The target was the damage-inducible protein DinB from an Ignavibacteriota bacterium; the sequence used may be one domain of it.

Target sequence: MKKYFLDLFEYNNWANDKIIFKLKNVNHNFDGLDPHKIFSHIIAAQDTWLERVKGTKSYNIFLWDEYSIQELEVLSINSHKGWNKFITRMIDKKFEKLCVYKNSKGEENSRSYQDIFQHVINHSTYHRGQINQILRMNNIEPVIIDFIYYC

The binder was a 94-residue minibinder built from five helices.

Starting binder sequence: MSEELEEGIEELFKLMKKANELEEKSFDEEEEEEVSKELDEVAKEIAELMKKLAEKDAKEVLEKMFEYGKEHGAVALRLPRVREAIKEIEELLK

This is the structural model for those sequences.
């Protein structure tokens, strides 16, 4: 399980880096939902879940705040470092154990660590798909980020 | 880079380090409110210093902050007062 999720989070970082590179090179005024806001949400959600699995409190993480692409590059690097460190330090027995956390409404929830890890990957993949759809709708070349092109 | 700008950036790094250290504190519900207040005070100091230094070289200030954040931690970049200062400085660079 450890190697499997470390490899998935390396993919996740590779895909995020591709999005960052694209957004650094796009000069476009988006009506409605801006790719920068969606990518900001990806990173904020990654950090929120990292704090939940660590059992730490997150200060000033707002799920739908928008950051500049230069800020997002820094935040993405730190998010990946934190996730890599957390998973590297886990023991294999713990992956199926329940993590208890409070959701955004302050309600107590529980999910296995491995389900949380899979959720972070799936959630980021879902939203990167939204970014590509917005790019295509604006006649901008989408980013090639299918997992098969990574592995 | 001038000596004045270099010295100001070094002070900025000390404040960014302080923000990183404040967030690393152990969980305690009572400490959560105190840490939040301390973070806001550090953010105010960072934002004021950023704006002062940006009068000399706005691009260099942001580049150095982002370089520091990549290497040492980026807590300051999430603080509302610092984010507002970044937006203001970025507008000057357009």
């Amino acid at each position: 399980m450890k190697k499997y999720f470390l490899d998935l989070f390396e993919y996740n970082n590779w895909a995020n880096d591709k999005i960052i590179f694209k957004l650094k090179n796009v000069n476009h005024n988006f009506d409605g939902l801006d790719p920068h806001k969606i990518f900001s949400h990806i990173i904020a959600a990654q950090d929120t879940w990292l704090e939940r699995v660590k059992g730490t409190k997150s200060y000033n993480i707002f799920l739908w705040d928008e950051y500049s692409i230069q800020e997002l590059e820094v935040l993405s690097i730190n998010s990946h470092k934190g996730w890599n460190k957390f998973i590297t330090r886990m023991i294999d027995k713990k992956f199926e154990k329940l993590c208890v956390y409070k959701n955004s409404k302050g309600e107590e929830n529980s999910r296995s660590y491995q389900d949380i890890f899979q959720h972070v990957i799936n959630h980021s993949t879902y939203h990167r798909g939204q970014i590509n759809q917005i790019l295509r709708m604006n006649n901008i070349e989408p980013v090639i980020i299918d997992f098969i092109y990574y592995c | 880079m001038s000596e004045e700008l270099e010295e100001g950036i070094e002070e900025l790094f000390k404040l960014m380090k302080k923000a990183n250290e404040l967030e690393e504190k152990s969980f305690d519900e009572e400490e959560e409110e105190e840490v939040s207040k301390e973070l806001d005070e550090v953010a105010k100091e960072i934002a004021e210093l950023m704006k002062k230094l940006a009068e000399k070289d706005a691009k260099e200030v942001l580049e150095k902050m982002f370089e520091y954040g990549k290497e040492h931690g980026a807590v300051a970049l999430r603080l509302p007062r610092v984010r507002e200062a970044i937006k203001e400085i970025e507008e000057l660079l357009k």

The site on the target combined helical surface with a long loop. One helical stretch ran from Ile43 to Lys54 and carried the acids Asp47 and Glu51. The loop from Thr56 to Ser68 presented Lys57, Tyr59, Asn60, Ile61, Asp65 and Tyr67. A second helical stretch, from Gln70 to Lys81, offered the nonpolar residues Val74, Leu75 and Ile77 beside the acids Glu71 and Glu73. In the starting pose, binder helices 1 and 2 lay over target Tyr59 and Lys57, helices 3 and 4 covered the second helical stretch, and helix 5 reached target Asp65, Tyr67 and Ser68.

No binding was measured; structures and effects alike were computed with a structure prediction model. Each candidate was compared with the template, meaning the best design so far, and its replacements were carried forward only if it was predicted to improve on that template.

### Candidate 1: S26G

Ser26 sat on binder helix 1 and made no steady contact with the target. The replacement with glycine removed its small polar side chain. It was predicted to be neutral, and the template kept Ser26. Gly26 also made no steady contact, although nearby binder Glu23 no longer packed against target Tyr59. The small effect may simply reflect how little the side chain at position 26 contributed.

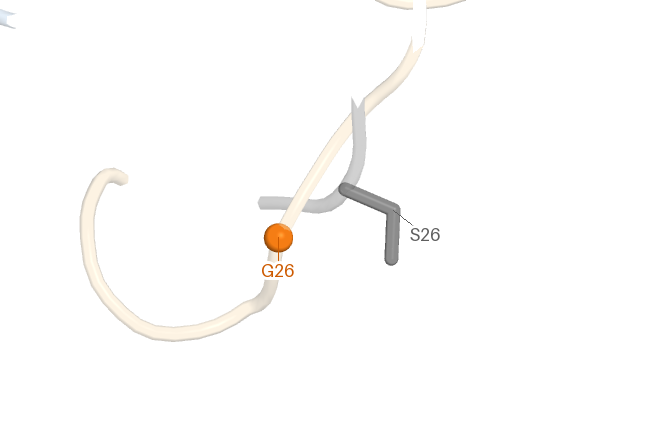
Close-up of S26G, with the old side chain in gray and the new one in orange; no target residue was close enough to be drawn in blue. Here and below, any dashes link polar atoms that lie close in one sampled model; some don't hold up in repeat predictions, and the text doesn't count them.

### Candidate 2: F27N and L77W

Phe27, on binder helix 1, packed against target Lys57, and Leu77, on helix 4, packed against target Val74. F27N exchanged an aromatic ring for a small polar amide, while L77W enlarged a nonpolar side chain. Predicted binding was weaker for the pair, and neither replacement was kept. Asn27 had only marginal contact with target Thr56, whereas Trp77 reached both Glu71 and Val74. Binder Arg78 lost its packing on target Leu75. The loss of nonpolar surface at position 27 may have contributed, but the two effects could not be separated.

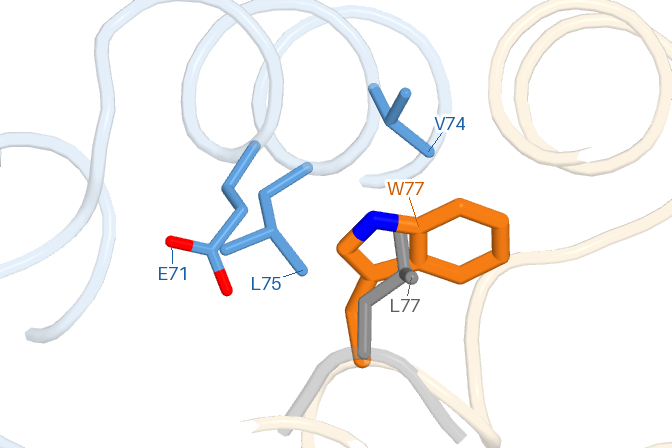
Close-up of L77W near target residues Glu71, Val74 and Leu75.

### Candidate 3: F66S

Phe66 lay on binder helix 3, its ring against target Gln70, Glu71 and Val74. F66S put a small hydroxyl-bearing side chain in its place. The replacement was predicted to be severely deleterious, so Phe66 stayed in the template. The model no longer settled on a reliable arrangement of the two proteins, and contacts for Ser66 could not be read. A likely reason is that serine was too small and polar to replace the ring's nonpolar surface.

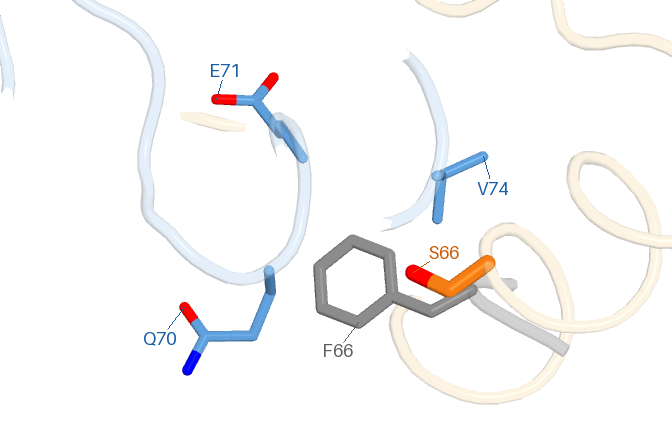
Close-up of F66S with target residues Gln70, Glu71 and Val74.

### Candidate 4: K70R

Lys70, on binder helix 3, packed against target Glu73, Val74 and Ile77. Its side chain formed a salt bridge with Glu73, and its backbone hydrogen-bonded to Lys81. K70R kept the positive charge but changed the size and shape of the group carrying it. The change was expected to hurt, and the template was left as it was. Arg70 retained only the packing on Ile77, and the pose shifted. Binder Glu23 gained a salt bridge with target Lys54, while the one between binder Glu32 and target Lys57 disappeared. Positive charge alone was apparently not enough here; the bulkier arginine may have fitted less well.

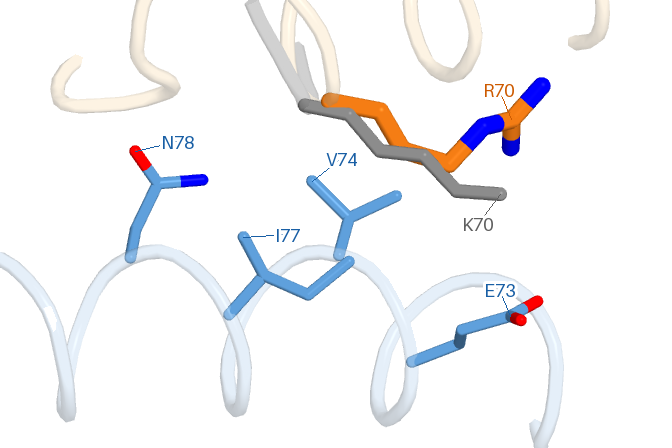
Close-up of K70R with target residues Glu73, Val74, Ile77 and Asn78.

### Candidate 5: G69S and P80H

Gly69, on binder helix 3, used its backbone to hydrogen-bond to target Asn78. Pro80, at helix 5, packed against target Asn60. G69S added a small side chain, and P80H introduced a larger, polar ring. Together they were predicted to be damaging, and both original residues remained. Ser69 kept the backbone hydrogen bond, but His80 had no steady target contact, and binder Val35 lost its packing on target Tyr59. The missing contact at position 80 could be part of the explanation, though the pairing left the contribution of each replacement unresolved.

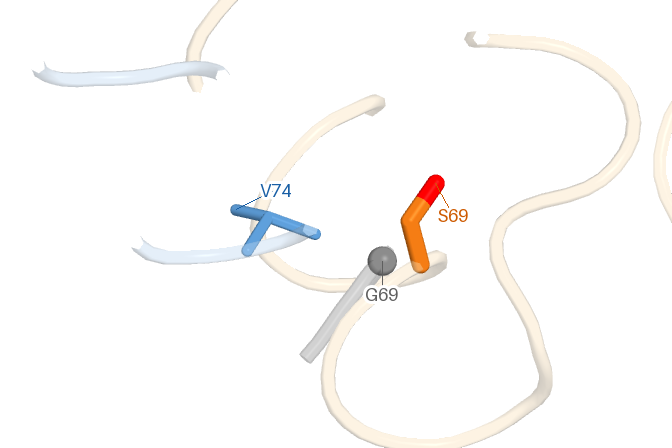
Close-up of G69S beside target Val74.

### Candidate 6: A74S

Ala74, on binder helix 4, sat at the edge of contact with target Val74, Leu75 and Asn78. A74S added a single hydroxyl group. Despite its small size, this replacement was predicted to be strongly damaging, and alanine was retained. Ser74 hydrogen-bonded to target Asn78 and packed against it, and binder Arg78 gained a salt bridge with target Glu51. Against these gains, binder Glu23 lost its packing on Tyr59 and Arg83 its packing on Asp65, although neither loss clearly accounted for so large an effect.

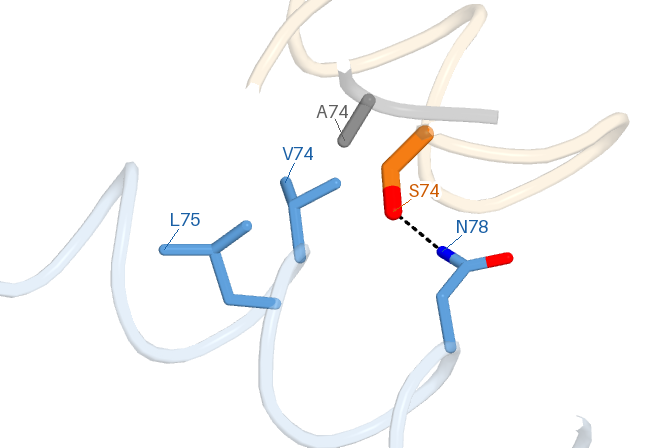
Close-up of A74S with target residues Val74, Leu75 and Asn78.

### Candidate 7: G69V

This candidate returned to Gly69, whose backbone hydrogen-bonded to target Asn78, and tested a branched nonpolar side chain there with no other replacement. Predicted binding was much weaker, and the template kept its glycine. Val69 preserved the backbone hydrogen bond and even packed against target Val74. Elsewhere, binder Glu23 and Val35 lost their packing on Tyr59, and Lys70 lost its packing on Glu73. The added bulk may have disturbed the close approach of the helices, outweighing the new nonpolar contact.

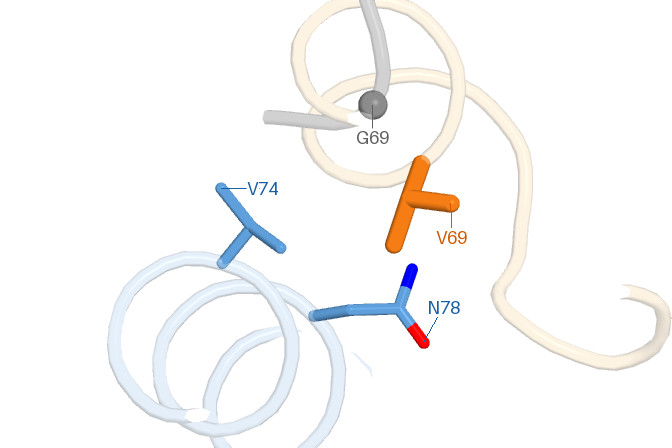
Close-up of G69V with target residues Val74 and Asn78.

### Candidate 8: E32A and R83L

Glu32, on binder helix 2, packed against target Lys57 and Tyr59 and formed a salt bridge with Lys57. Arg83, on helix 5, packed against target Asp65 and Tyr67, formed a salt bridge with Asp65, and hydrogen-bonded through its side chain to the backbone of Glu66. E32A and R83L removed both charges. The pair was predicted to be deleterious, and neither change entered the template. Ala32 packed against Thr56 and Leu83 against Tyr67, while the pose shifted and the backbone hydrogen bond from binder Gly69 was lost. Loss of the two charge pairings is a plausible cause, without showing which mattered more.

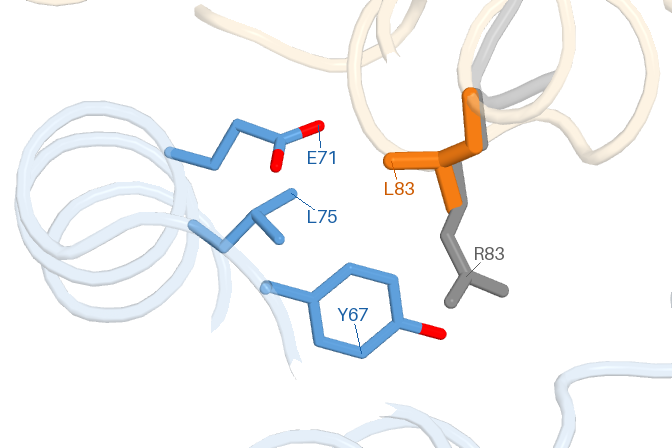
Close-up of R83L, with the old binder laid onto the new pose, near target residues Tyr67, Glu71 and Leu75.

### Candidate 9: L39F and R83E

Leu39, on binder helix 2, packed against target Tyr59. Arg83 still held its salt bridge with target Asp65 and its side-chain hydrogen bond to the backbone of Glu66. L39F substituted an aromatic ring for leucine, and R83E reversed the charge at position 83. Together they were expected to hurt badly, and the template did not change. No dependable pose emerged, so neither new side chain could be assigned contacts. Placing a negative charge near target Asp65 and Glu66 would be expected to cause repulsion, but the share due to L39F remained unknown.

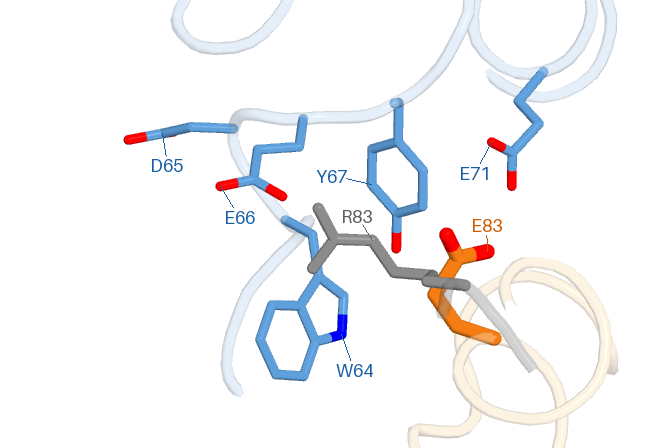
Close-up of R83E with target residues Trp64, Asp65, Glu66, Tyr67 and Glu71.

### Candidate 10: A43G

Ala43 sat on binder helix 2 without a steady target contact. A43G removed its methyl group. The replacement was predicted to be advantageous, and Gly43 became part of the template. Position 43 still made no steady contact, and binder Arg78 lost its packing on target Leu75. The contacts therefore offered no explanation for the gain.

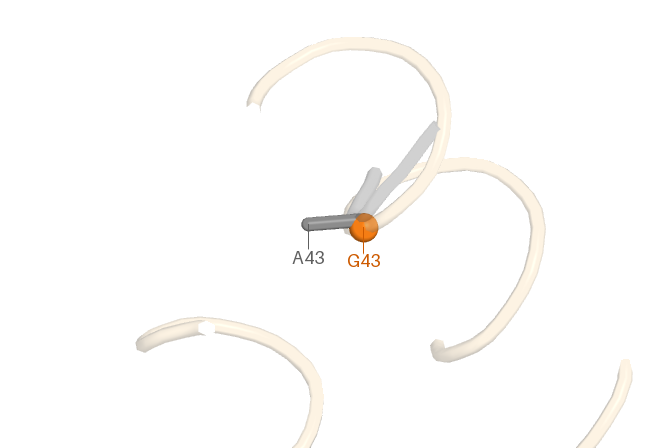
Close-up of A43G; no target residue was close enough to be drawn.

### Candidate 11: S36E

Ser36, on binder helix 2, packed against target Tyr59. S36E introduced a longer, negatively charged side chain close to target Lys57. It was predicted to be tolerated, with no meaningful change in binding, so Ser36 stayed in the template. Glu36 still packed against Tyr59 but formed no salt bridge with Lys57. Binder Arg78 gained packing on target Asn60, and binder Glu23 no longer lay close to the like-charged Glu51 of the target. Without a direct pairing, the new charge may have had little to add.

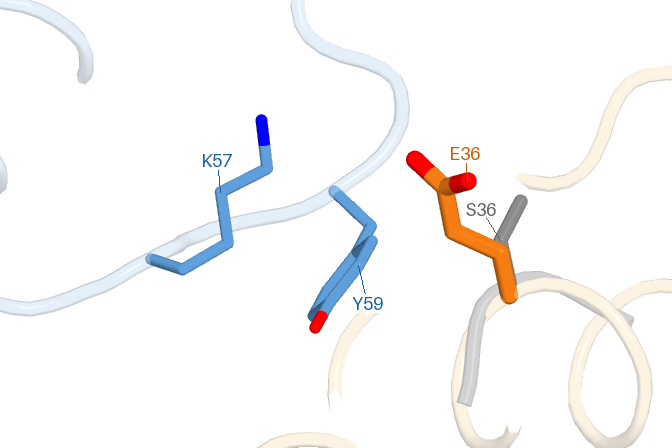
Close-up of S36E with target residues Lys57 and Tyr59.

### Candidate 12: E29P and E90Q

Glu29, on binder helix 2, had no steady target contact. Glu90, on helix 5, hydrogen-bonded to target Ser68 but lay close to the like-charged Glu71. E29P introduced proline, and E90Q exchanged an acid for a neutral amide. Predicted binding was stronger, and both replacements joined the template. Pro29 remained without contact, whereas Gln90 hydrogen-bonded to both Ser68 and Gln70. Binder Arg78 packed against target Asn60 and Leu75. Relief of the repulsion from Glu71 may have helped, but a contribution from E29P could not be excluded.

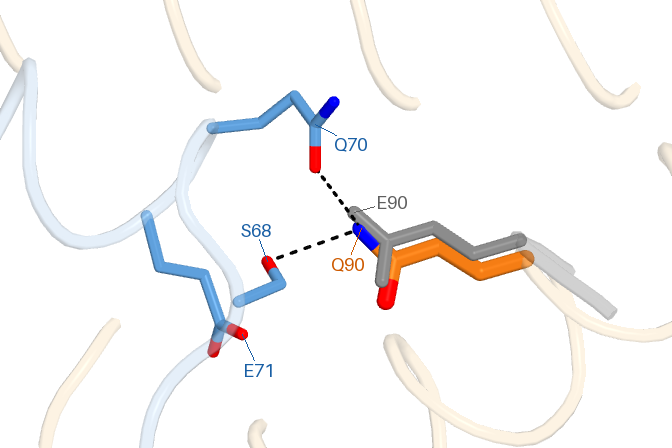
Close-up of E90Q with target residues Ser68, Gln70 and Glu71.

### Candidate 13: S26G and F27K

Ser26 again had no steady target contact, while Phe27 now packed against target Thr56 and Lys57. S26G removed a small side chain, and F27K replaced the ring with a flexible, positively charged one. The combination was predicted to be highly damaging, and both original residues were retained. Lys27 still packed against Thr56 but lay close to target Lys54, which carries the same charge. Binder Arg78 lost its packing on Ile61, and Arg83 its packing on Asp65. Charge repulsion and the loss of the aromatic ring offer a reasonable explanation, although S26G was also present.

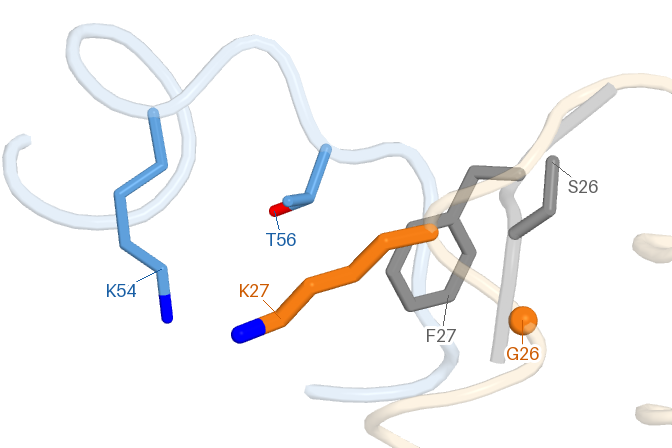
Close-up of S26G and F27K, with the old binder laid onto the new pose, near target residues Lys54 and Thr56.

### Candidate 14: E23I, S36D and P80D

In the template, Glu23 packed against target Ser58 and Tyr59, and its side chain hydrogen-bonded to the backbone of Tyr59. Ser36 also packed against Tyr59, and Pro80 lay at the margin of contact with Asn60. E23I removed a charge, while S36D and P80D each added one. This trio was predicted to be severely damaging, and none of it was adopted. Ile23 kept only the packing on Tyr59, Asp36 still touched that residue, and Asp80 made slight contact with Ile61. The lost hydrogen bond at position 23 may have contributed, but the three replacements were not tested apart.

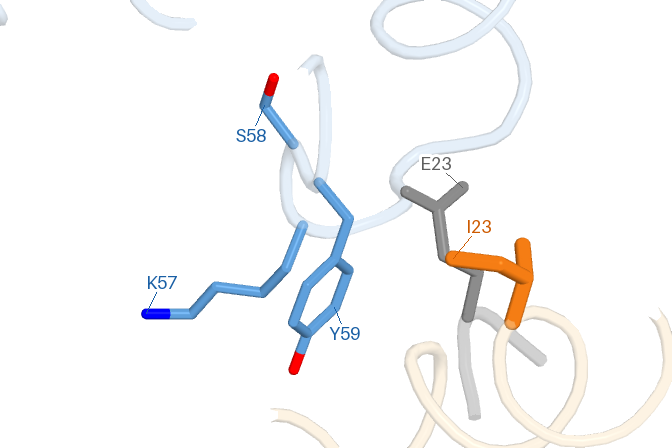
Close-up of E23I with target residues Lys57, Ser58 and Tyr59.

### Candidate 15: V35I, G69Y and I86Y

Val35, on binder helix 2, packed against target Tyr59; Gly69 hydrogen-bonded through its backbone to Asn78; and Ile86, on helix 5, packed against Glu71. V35I, G69Y and I86Y enlarged all three side chains. Together they were predicted to be strongly deleterious, leaving the template intact. The model gave no trustworthy pose from which to read new contacts. Excess bulk is a plausible cause, particularly at Gly69, but the blame could not be assigned to one position.

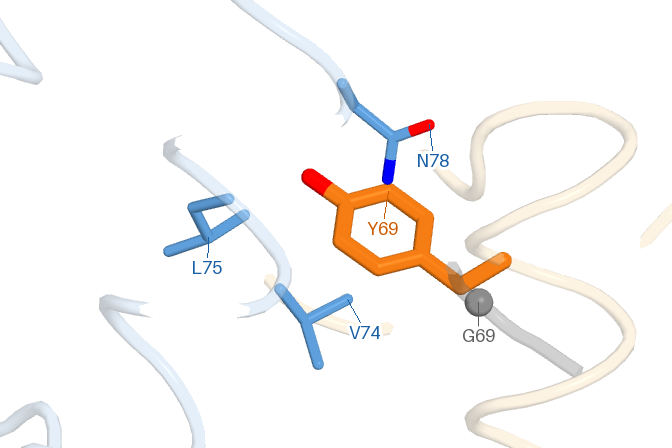
Close-up of G69Y with target residues Val74, Leu75 and Asn78.

### Candidate 16: E23K, S36E and L93V

Glu23 still packed against target Ser58 and Tyr59 and hydrogen-bonded to the backbone of Tyr59. Ser36 packed against Tyr59, and Leu93, near the end of helix 5, had no steady target contact. E23K reversed a charge, S36E added one, and L93V trimmed a nonpolar side chain. The set was predicted to be beneficial, and all three replacements entered the template. Lys23 formed a salt bridge with Glu51 and packed against Tyr59; Glu36 formed one with Lys57 and also kept its packing on Tyr59. Val93 remained without contact. The two new charge pairings probably helped, although the separate contributions were not resolved.

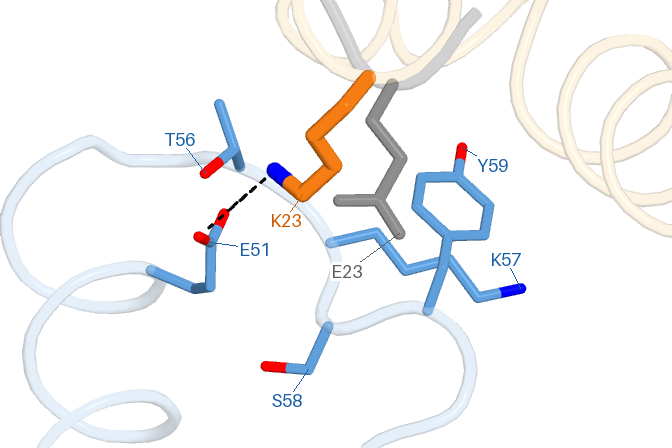
Close-up of E23K with target residues Glu51, Thr56, Lys57, Ser58 and Tyr59.

### Candidate 17: F66E and I86V

Phe66 packed against target Gln70, Glu71 and Val74, and Ile86 packed against Glu71. F66E replaced the ring with an acid, while I86V made a modest reduction in nonpolar size. Predicted binding was far weaker, and the template retained both original residues. Again no reliable pose was obtained. A negative charge near target Glu71 and Glu73, together with the loss of the ring, would be expected to be unfavorable; any effect of I86V was hidden by the pairing.

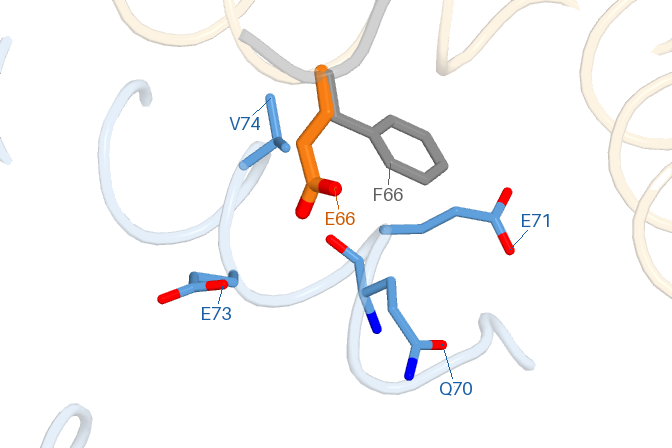
Close-up of F66E, with the variant laid onto the earlier design's pose, near target residues Gln70, Glu71, Glu73 and Val74.

### Candidate 18: F27Y, L77M and R78Y

Phe27 packed against target Lys54 and Thr56, and Leu77 against Val74 and Leu75. Arg78, on binder helix 4, formed a salt bridge with target Asp47, hydrogen-bonded to Tyr67, and packed against Asn60, Ile61 and Leu75. F27Y added a hydroxyl group, L77M substituted a more flexible nonpolar chain, and R78Y replaced a positive charge with a neutral ring. The trio was expected to hurt severely and was not carried forward. Tyr27 gained a hydrogen bond to Lys54, and Met77 gained packing on Glu71. Tyr78 hydrogen-bonded to Asp47 but lost the salt bridge and the contacts with Asn60 and Tyr67. Loss of the arginine's charge may have weighed most, though this was not isolated.

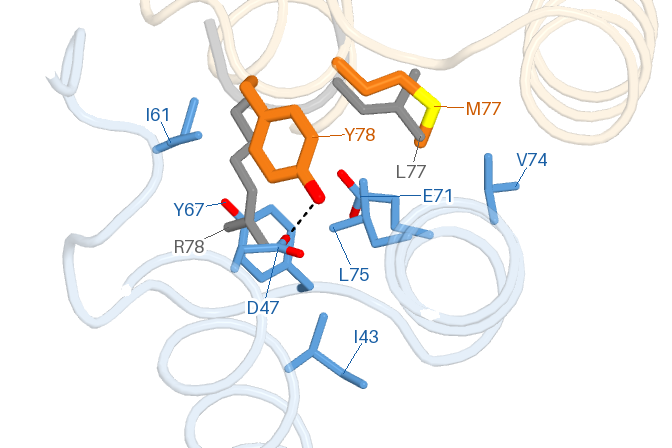
Close-up of L77M and R78Y with target residues Ile43, Asp47, Ile61, Tyr67, Glu71, Val74 and Leu75.

### Final design and what the target favored

The best design overall was the template established by candidate 16. It combined A43G, E29P, E90Q, E23K, S36E and L93V, and its predicted binding was far stronger than that of the starting design.

Final binder sequence: MSEELEEGIEELFKLMKKANELKEKSFDPEEEEEVEKELDEVGKEIAELMKKLAEKDAKEVLEKMFEYGKEHGAVALRLPRVREAIKEIQELVK

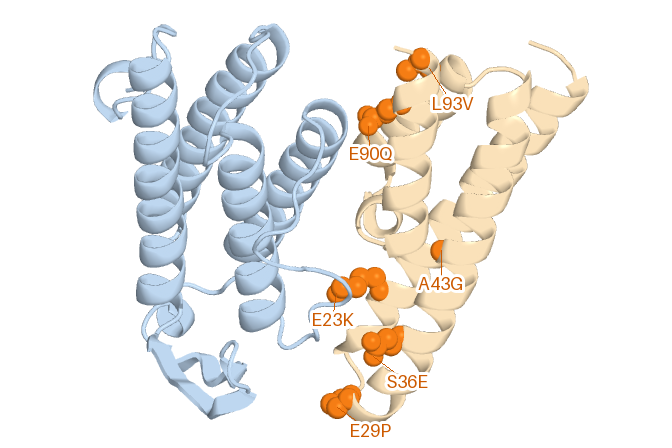
The whole final complex, with the target in pale blue, the binder in pale orange, and the side chains that differ from the start shown as orange spheres.

The predictions favored a binder that matched nonpolar surface and charge to distinct parts of this target. Phe66 was the clearest nonpolar anchor, packing against target Gln70, Glu71 and Val74; serine alone was strongly unfavorable there, and glutamate failed in a pair. An aromatic residue also seemed preferable at position 27, where the candidates with asparagine or lysine fared worse. Tyrosine failed there too, but alongside two other replacements. Leu77 suited the nonpolar patch at target Val74 and Leu75, while Val35 and Leu39 packed on Tyr59; alternatives at these three positions were tested only in combinations.

Close packing called for small residues at two positions. Gly69 was best left as glycine, since valine alone was strongly unfavorable even with the backbone hydrogen bond intact. Ala74 was likewise best left alone, although the reason for serine's poor result remained unclear.

Charge needed to suit its neighbors. Lysine was favored over arginine at position 70, facing target Glu73. Arginine appeared well suited to position 83, near Asp65, and to position 78, near Asp47, though the evidence at both came from combined replacements. Lys23 and Glu36 formed favorable pairs with target Glu51 and Lys57 in the final design, but S36E alone had been neutral, so its benefit may depend on context. At position 90, a neutral amide near Glu71 looked preferable to an acid, with the caveat that E29P arrived with it.

The predictions therefore advise against shrinking or charging the Phe66 anchor, adding bulk at Gly69, and placing like charges together. They also favored A43G, away from any steady target contact, a reminder that visible contacts did not explain every gain.